# Changing a nanobody against 4a-hydroxytetrahydrobiopterin dehydratase

The target was 4a-hydroxytetrahydrobiopterin dehydratase from *Ottowia*, possibly one domain of it.

Target sequence: MSTLPGWRTTTLNAAPAIEKHWRLPGFRQAMALAQAVADLAEQLNHHPDLLVSYGHCTVRWTTHDAGGVTALDLDAARHTDALAERLGATAHTA

Starting nanobody, numbered sequentially along the chain: QVQLVESGGGLVQAGGSLRLSCAASGRTISNYNVGWFRQAPGKERDIVAAILSIGGDTYYADSVKGRFTISRDNAKNTVYLQMNSLKPEDTAVYYCNAARYPPRGGPRGFSWGQGTQVTVSS

Predicted starting complex, target first:
């Protein structure tokens, strides 16, 4: 059985979503993860929110026209974890 | 298009078991990523478990891991949630959701069921 470790639901003003934070060595590596996730999003025709800062990448999945998280977002998160692993990212919480 | 009906909820004592069903019609459920979600009064709808269309991989929230099992029966076009060792904290309305990425040139497909109440007494 598998889980989505490190993915959290948000309770902020935006629609309900799941999000996860990664740490990378620097800005270029964080951008590389964001680009990989962007390429995935284009393949899926389903797009996340991305936030990149020095050494960090945050990915946030939701299904806006469903009003929140669906099983589609869980699948997208699984793909995101695989990309992050290949790029050497480490899960990070605040 | 895909229409979902949840059933199997009810009142059960702590430590008991229930099996929820999410019966699909209109479309073949195995083509969808299916999730069980729950919402307690005054709380957000939370992920409980999911079964993916391709490969059949499963996901569980930490709070239910080891106690709940999601499964799919393609012959009955139904996804199940077996809930064992139930706790009062599991009390909620349980919903299933079926979703798939948009096909080439098509709209995103998703649907929610109506929900089924699960109440776990101490």
């Amino acid at each position: 059985m598998s889980t989505l470790p490190g993915w959290r639901t948000t309770t902020l003003n935006a629609a309900p979503a799941i999000e996860k934070h990664w740490r990378l060595p620097g800005f270029r590596q964080a951008m590389a993860l964001a680009q990989a996730v962007a390429d995935l999003a284009e393949q899926l025709n389903h797009h996340p929110d991305l936030l990149v800062s020095y050494g960090h990448c945050t990915v946030r999945w939701t299904t806006h026209d469903a009003g929140g998280v669906t099983a589609l977002d869980l699948d997208a998160a699984r793909h995101t974890d695989a990309l992050a692993e290949r790029l050497g990212a480490t899960a990070h919480t605040a | 298009q895909v229409q979902l009906v949840e059933s199997g909820g009810g009142l059960v004592q702590a430590g008991g078991s229930l099996r929820l069903s999410c019966a699909a019609s209109g479309r073949t459920i195995s083509n969808y990523n299916v999730g069980w979600f729950r919402q307690a009064p005054g709380k957000e709808r939370d992920i409980v478990a999911a079964i993916l269309s391709i490969g059949g991989d499963t996901y569980y929230a930490d709070s239910v891991k080891g106690r709940f099992t999601i499964s799919r029966d393609n012959a009955k076009n139904t996804v199940y949630l077996q809930m064992n060792s139930l706790k009062p904290e599991d009390t909620a309305v349980y919903y299933c959701n079926a979703a798939r990425y948009p096909p080439r040139g098509g709209p995103r497909g998703f649907s929610w069921g109506q929900g089924t109440q699960v109440t776990v007494s101490s």

Every structure and binding outcome here comes from computational prediction, not from measurement.

## Variant 1

The starting design, our first template, received two CDR3 changes: threonine in place of Ala99 and phenylalanine in place of Arg108. Ala99 had rested on target Leu72, while Arg108 formed a salt bridge with target Asp65, hydrogen-bonded to His46 and touched Thr63 and Leu72.

The variant came out behind in the prediction, with no reliable placement on the target. Phenylalanine cannot make arginine's polar bonds, but either change could have been responsible.

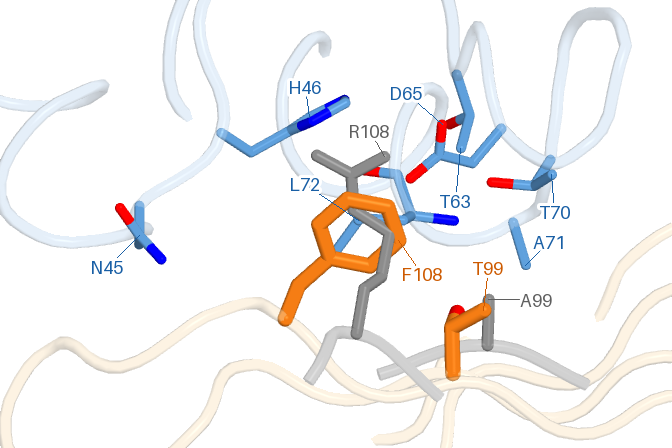
Phenylalanine in place of Arg108 and threonine in place of Ala99 near target His46, Asp65 and Leu72, with old side chains gray, new ones orange and target residues blue. These views use one predicted model apiece and draw its polar contacts as dashes; only those that persist from model to model count as bonds in the text.

## Variant 2

Tryptophan went in place of Asp57, a CDR2 residue that only grazed target Ser2 and Arg78.

Predicted binding was sharply reduced, and the binder's position became uncertain. The aspartate's faint contacts did not explain so large a loss.

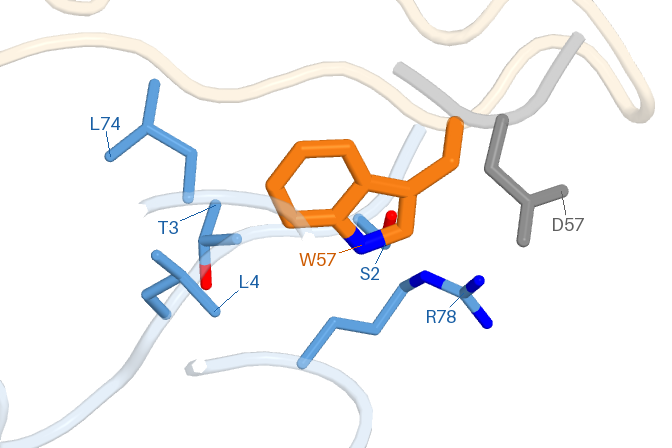
Tryptophan in place of Asp57, near target Ser2, Leu4 and Arg78.

## Variant 3

This variant put glycine in place of Tyr59 in CDR2 and asparagine in place of Tyr101 in CDR3. Tyr59 had lain against target Thr3 and Leu4. Tyr101 sat among target Leu44, His46, Leu72 and Asp75, hydrogen-bonding to Asp75 and the backbone of Leu72 and Ala76.

It was predicted to bind worse and yielded no trustworthy complex. Removing both rings probably sacrificed too much contact surface.

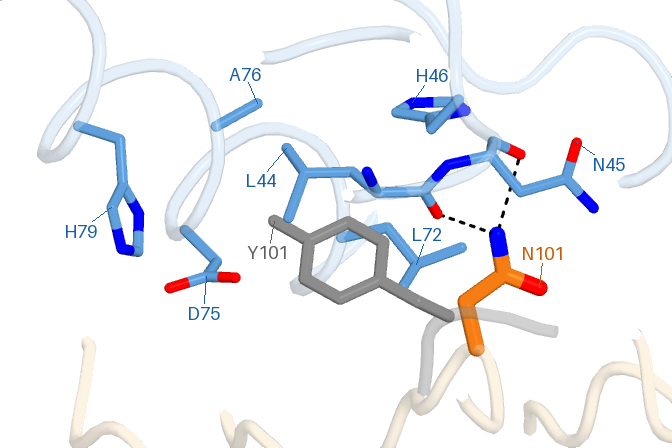
Asparagine in place of Tyr101, among target Leu44, His46, Leu72 and Asp75.

## Variant 4

Next came methionine in place of Asn33 in CDR1, with tyrosine in place of Arg108. Asn33 had touched target Ala71, and Arg108 held the salt bridge to target Asp65.

The pair was expected to enhance affinity and became the template. Met33 reached beyond target Ala71 to Leu72 and Asp75. Tyr108 gave up the salt bridge but kept the hydrogen bond to target His46, fitting against that residue, Thr63, Asp65 and Leu72. Broader packing at either position may have helped.

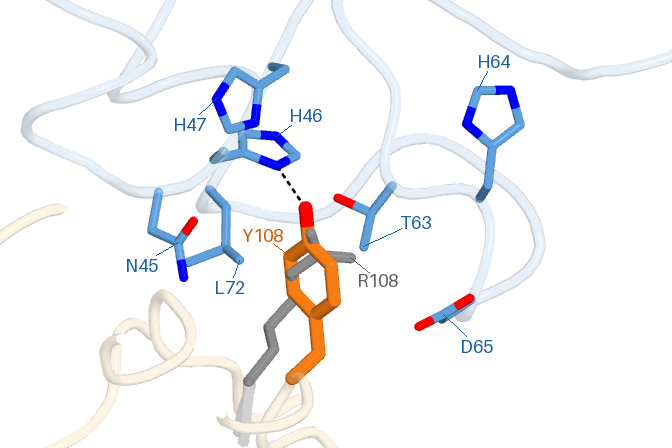
Tyrosine in place of Arg108, beside target His46, Thr63, Asp65 and Leu72.

## Variant 5

The changes were glutamate in place of Leu52 in CDR2 and alanine in place of Gly105 in CDR3. Leu52 had contacted Ala71, Leu74 and Arg78 on a target helix, and Gly105 brushed target Asn45.

The variant fell far behind in the prediction, without a dependable binding position. A carboxylate near those nonpolar residues and target Asp75 may have been costly, or the loop may have needed glycine's flexibility.

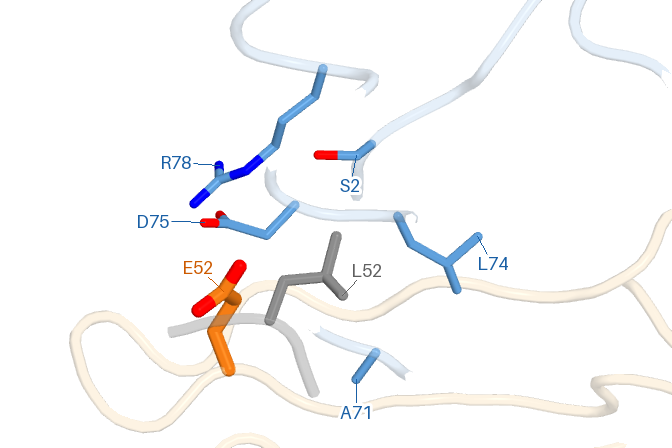
Glutamate in place of Leu52, laid onto the template's pose near target Ala71, Leu74, Asp75 and Arg78.

## Variant 6

CDR3 took isoleucine in place of Arg100 and methionine in place of Phe110. Arg100 had skimmed target Leu72, and Phe110 covered target Asp65 and Ala66.

Predicted binding was essentially unchanged, so the template stayed. Ile100 remained peripheral, while Met110 touched target Thr63 and Ala66. Position 110 apparently did not require an aromatic ring.

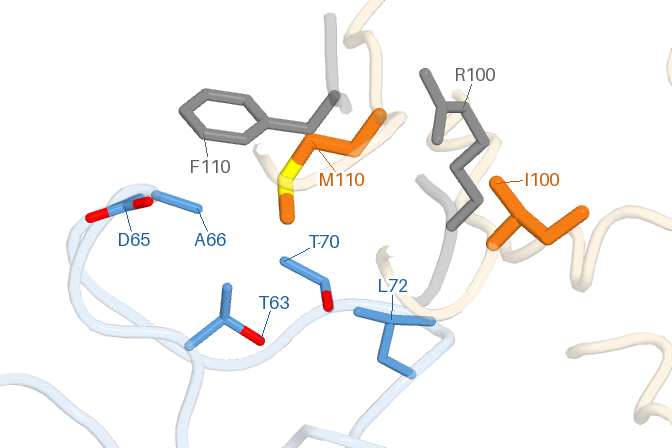
Methionine in place of Phe110 and isoleucine in place of Arg100, near target Thr63, Asp65, Ala66 and Leu72.

## Variant 7

Threonine went in place of Ala50 in CDR2 and in place of Pro103 in CDR3. Ala50 had lightly touched target Ala71 and Leu74, and the backbone of Pro103 hydrogen-bonded to target Asn45.

This design was inferior by the score. Thr50 sat more firmly against the helix, but Thr103 lost the bond to target Asn45, and binder Asp57 lost links to target Ser2 and Arg78. Those polar losses may have outweighed the added packing.

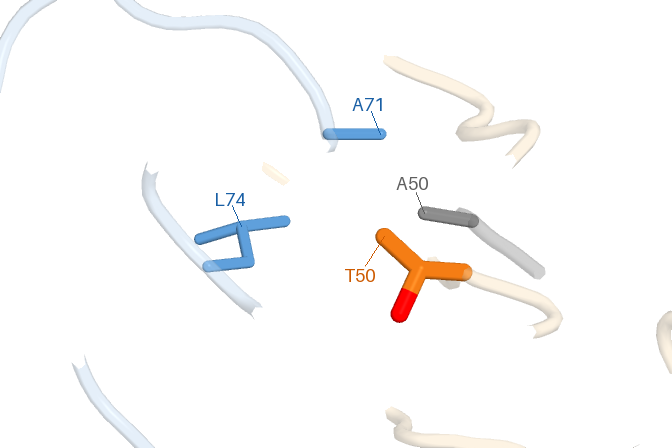
Threonine in place of Ala50, beside target Ala71 and Leu74.

## Variant 8

This variant combined serine in place of Thr28 in CDR1, tryptophan in place of Ser53 in CDR2, and arginine in place of Tyr108. Thr28 had no lasting target contact, Ser53 grazed target Arg78, and Tyr108 spanned target His46, Thr63, Asp65 and Leu72.

The combination was expected to reduce affinity. Neither Ser28 nor Trp53 engaged the target. Arg108 restored the salt bridge to target Asp65 but lost His46 and Thr63, suggesting that the charge pair was a poor trade for tyrosine's coverage.

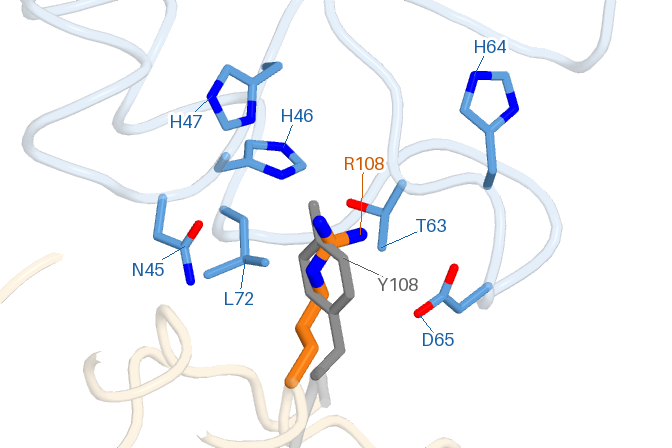
Arginine in place of Tyr108, near target His46, Thr63, Asp65 and Leu72.

## Variant 9

Tryptophan in place of Asp57 returned, now with isoleucine in place of Phe110. In this template, Asp57 hydrogen-bonded to target Met1 and Ser2 and formed a salt bridge with Arg78. Phe110 lay over target Asp65 and Ala66.

Predicted binding was improved, and both changes were carried forward. Trp57 leaned on target Ser2, Leu4 and Arg78, while Ile110 kept the phenylalanine's partners. Since tryptophan alone had fared badly in variant 2, its effect probably depended on the accompanying Met33, Tyr108 or Ile110.

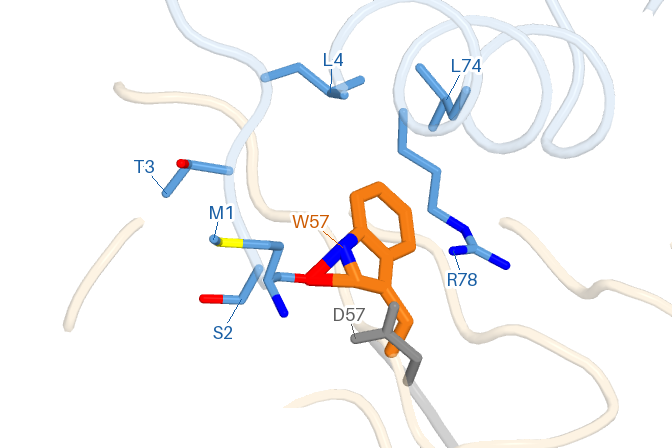
Tryptophan in place of Asp57, beside target Ser2, Leu4 and Arg78.

## Variant 10

Aspartate went in place of Tyr59, valine in place of Ala99, and aspartate in place of Gly109 in CDR3. Tyr59 had touched target Leu4 and Leu74, Ala99 met target Leu72, and Gly109 had no persistent partner.

The variant came out ahead in the prediction and became the template. Asp59 touched target Met1 and hydrogen-bonded to Ser2 and Thr3, while binder Tyr60 gained a backbone pairing with Ser2. Val99 stayed on target Leu72, and Asp109 made no stable contact. The new bonds to the target's N-terminus were the likeliest benefit, though no change was tested alone.

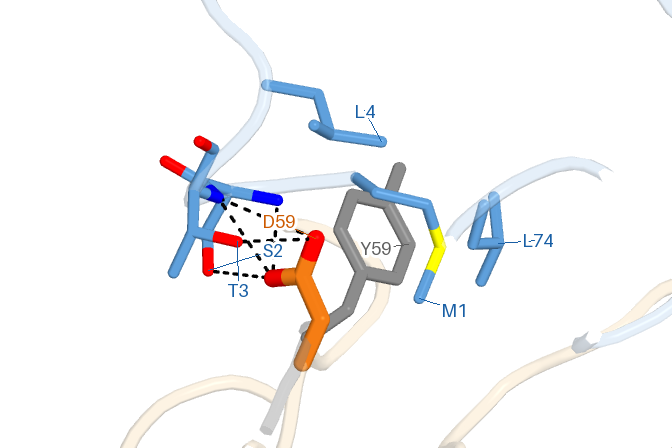
Aspartate in place of Tyr59, beside target Met1, Ser2 and Thr3.

## Variant 11

This design had leucine in place of Asp59, methionine in place of Pro103, and asparagine in place of Tyr108. Asp59 had bonded to target Ser2 and Thr3, Pro103 to target Asn45, and Tyr108 to target His46.

It was predicted to bind much worse. Met103 kept its backbone bond and reached target Leu72, but Leu59 touched target Thr3 and Leu74 without hydrogen bonds, and Asn108 disengaged. Weakening two separate patches probably explained the size of the drop.

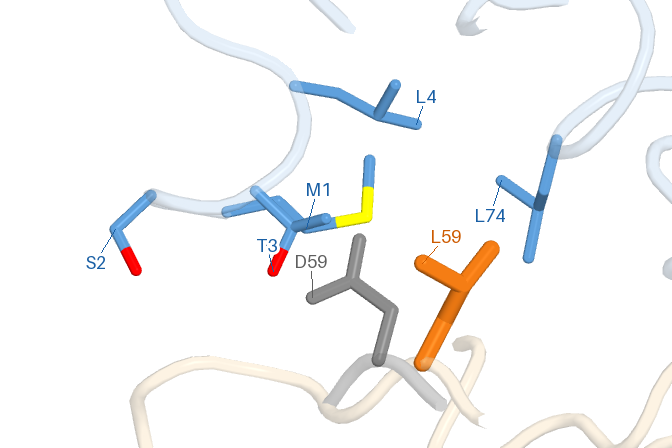
Leucine in place of Asp59, near target Ser2, Thr3 and Leu74.

## Variant 12

CDR3 received aspartate in place of Asn97 and histidine in place of Gly105. The old residues had only marginal contact, with target Thr70 and Asn45 respectively.

The result was far inferior by the score, and no credible complex emerged. Lost contacts could hardly explain it. A partly buried charge at position 97 or a disturbed loop at 105 might have been the cause.

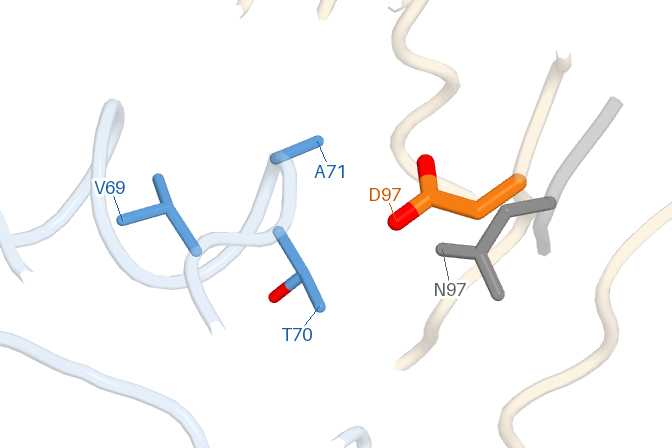
Aspartate in place of Asn97, near target Val69, Thr70 and Ala71.

## Variant 13

Asparagine went in place of Arg104 in CDR3, and alanine in place of Tyr108. Arg104 had hydrogen-bonded to the backbone of target Glu42, and Tyr108 filled the patch around target His46 and Leu72.

Predicted binding was reduced. Asn104 merely brushed target Asn45, and Ala108 made only a backbone hydrogen bond to target Asp65. Both side chains were probably too short to reach the former partners.

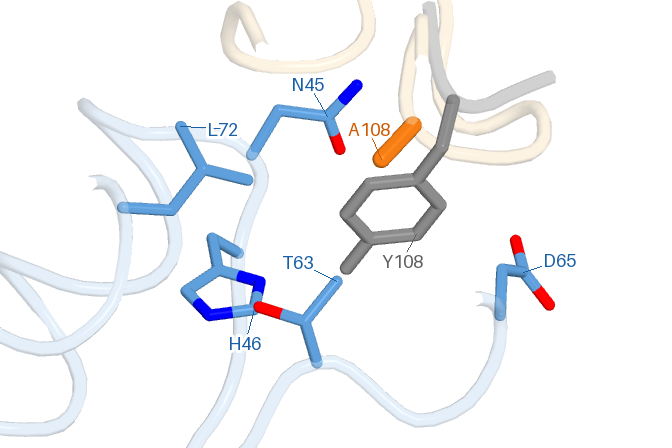
Alanine in place of Tyr108, near target His46, Thr63, Asp65 and Leu72.

## Variant 14

The sole change was serine in place of Thr28, which had no regular contact with the target.

The variant came out about level in the prediction and was not kept. Ser28 also stayed clear of the target, suggesting that this change had mattered little in variant 8.

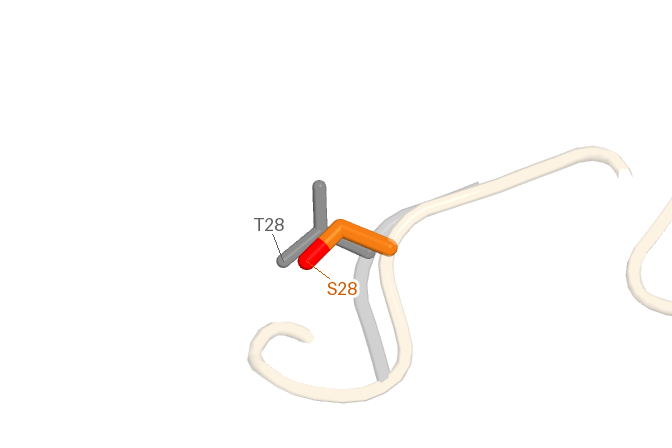
Serine in place of Thr28, with no target residue close enough to draw.

## Variant 15

Glycine went in place of Leu52, which by then rested on target Asp75.

This design was superior by the score and became the template. Gly52 itself did not engage the target, but binder Trp57 gained contact with target Ala71 and Asp75, including a hydrogen bond to Asp75. Removing the leucine apparently made room for the indole to settle against the helix.

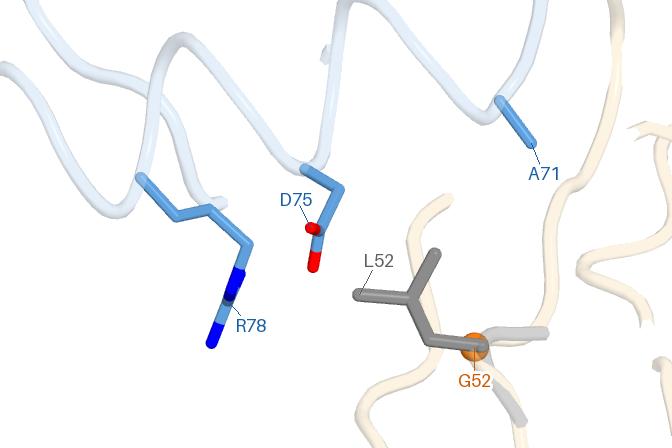
Glycine in place of Leu52, near target Ala71, Asp75 and Arg78.

## Variant 16

This variant had leucine in place of Tyr101, which had nestled among target Leu44, His46, Leu72 and Asp75 and hydrogen-bonded to Leu72, Asp75 and Ala76.

The change was expected to reduce affinity. Leu101 kept contact with target Leu44 and Leu72 but lost the rest, including the hydrogen bonds. The site seemed to need both tyrosine's ring and its polar bonding.

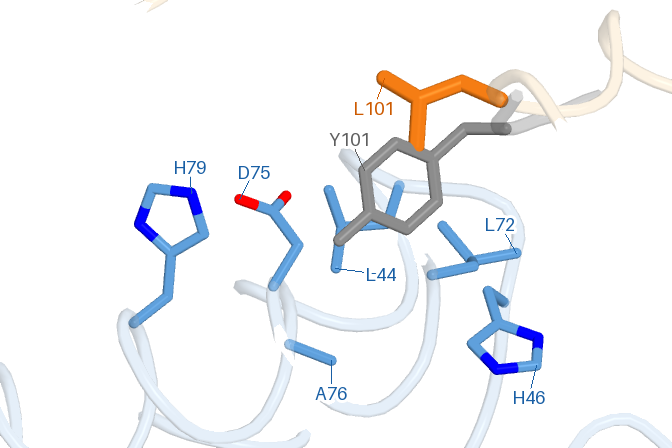
Leucine in place of Tyr101, among target Leu44, His46, Leu72 and Asp75.

## What the predictions favored

Variant 15 was the best overall, with a confidently modelled interface and far better predicted binding than the start. It carried Met33, Gly52, Trp57, Asp59, Val99, Tyr108, Asp109 and Ile110.

Final sequence: QVQLVESGGGLVQAGGSLRLSCAASGRTISNYMVGWFRQAPGKERDIVAAIGSIGGWTDYADSVKGRFTISRDNAKNTVYLQMNSLKPEDTAVYYCNAVRYPPRGGPYDISWGQGTQVTVSS

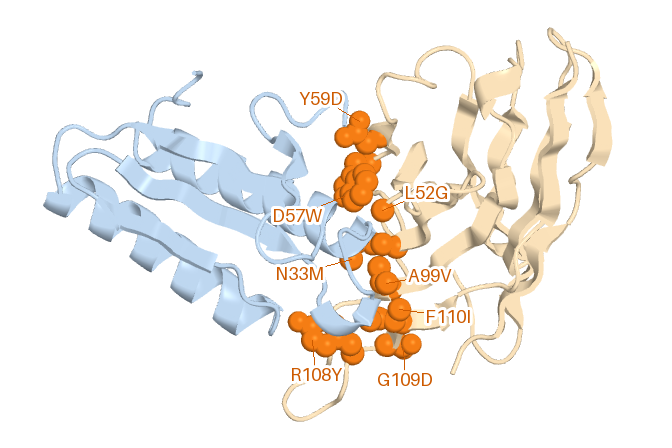
The final complex, with the target pale blue, the binder pale orange and side chains that differ from the start as orange spheres.

The predictions favored tyrosines at binder positions 101 and 108, combining packing with hydrogen bonds around target His46 and Leu72. Along the target helix from Ala71 to Arg78, the best design used nonpolar Met33 and Val99, plus a large Trp57 with tiny Gly52 apparently making room. The target's N-terminal Ser2 and Thr3 suited a hydrogen-bond acceptor, aspartate, at binder position 59. Position 110 accepted several hydrophobic side chains against target Ala66.

The predictions argued against replacing Tyr101 or shrinking Tyr108, and against assuming that Trp57 would help in any background. Designs that replaced Gly105 while adding an acid at binder position 52 or 97 fared very poorly, so those changes are best avoided, though their separate effects remained unknown.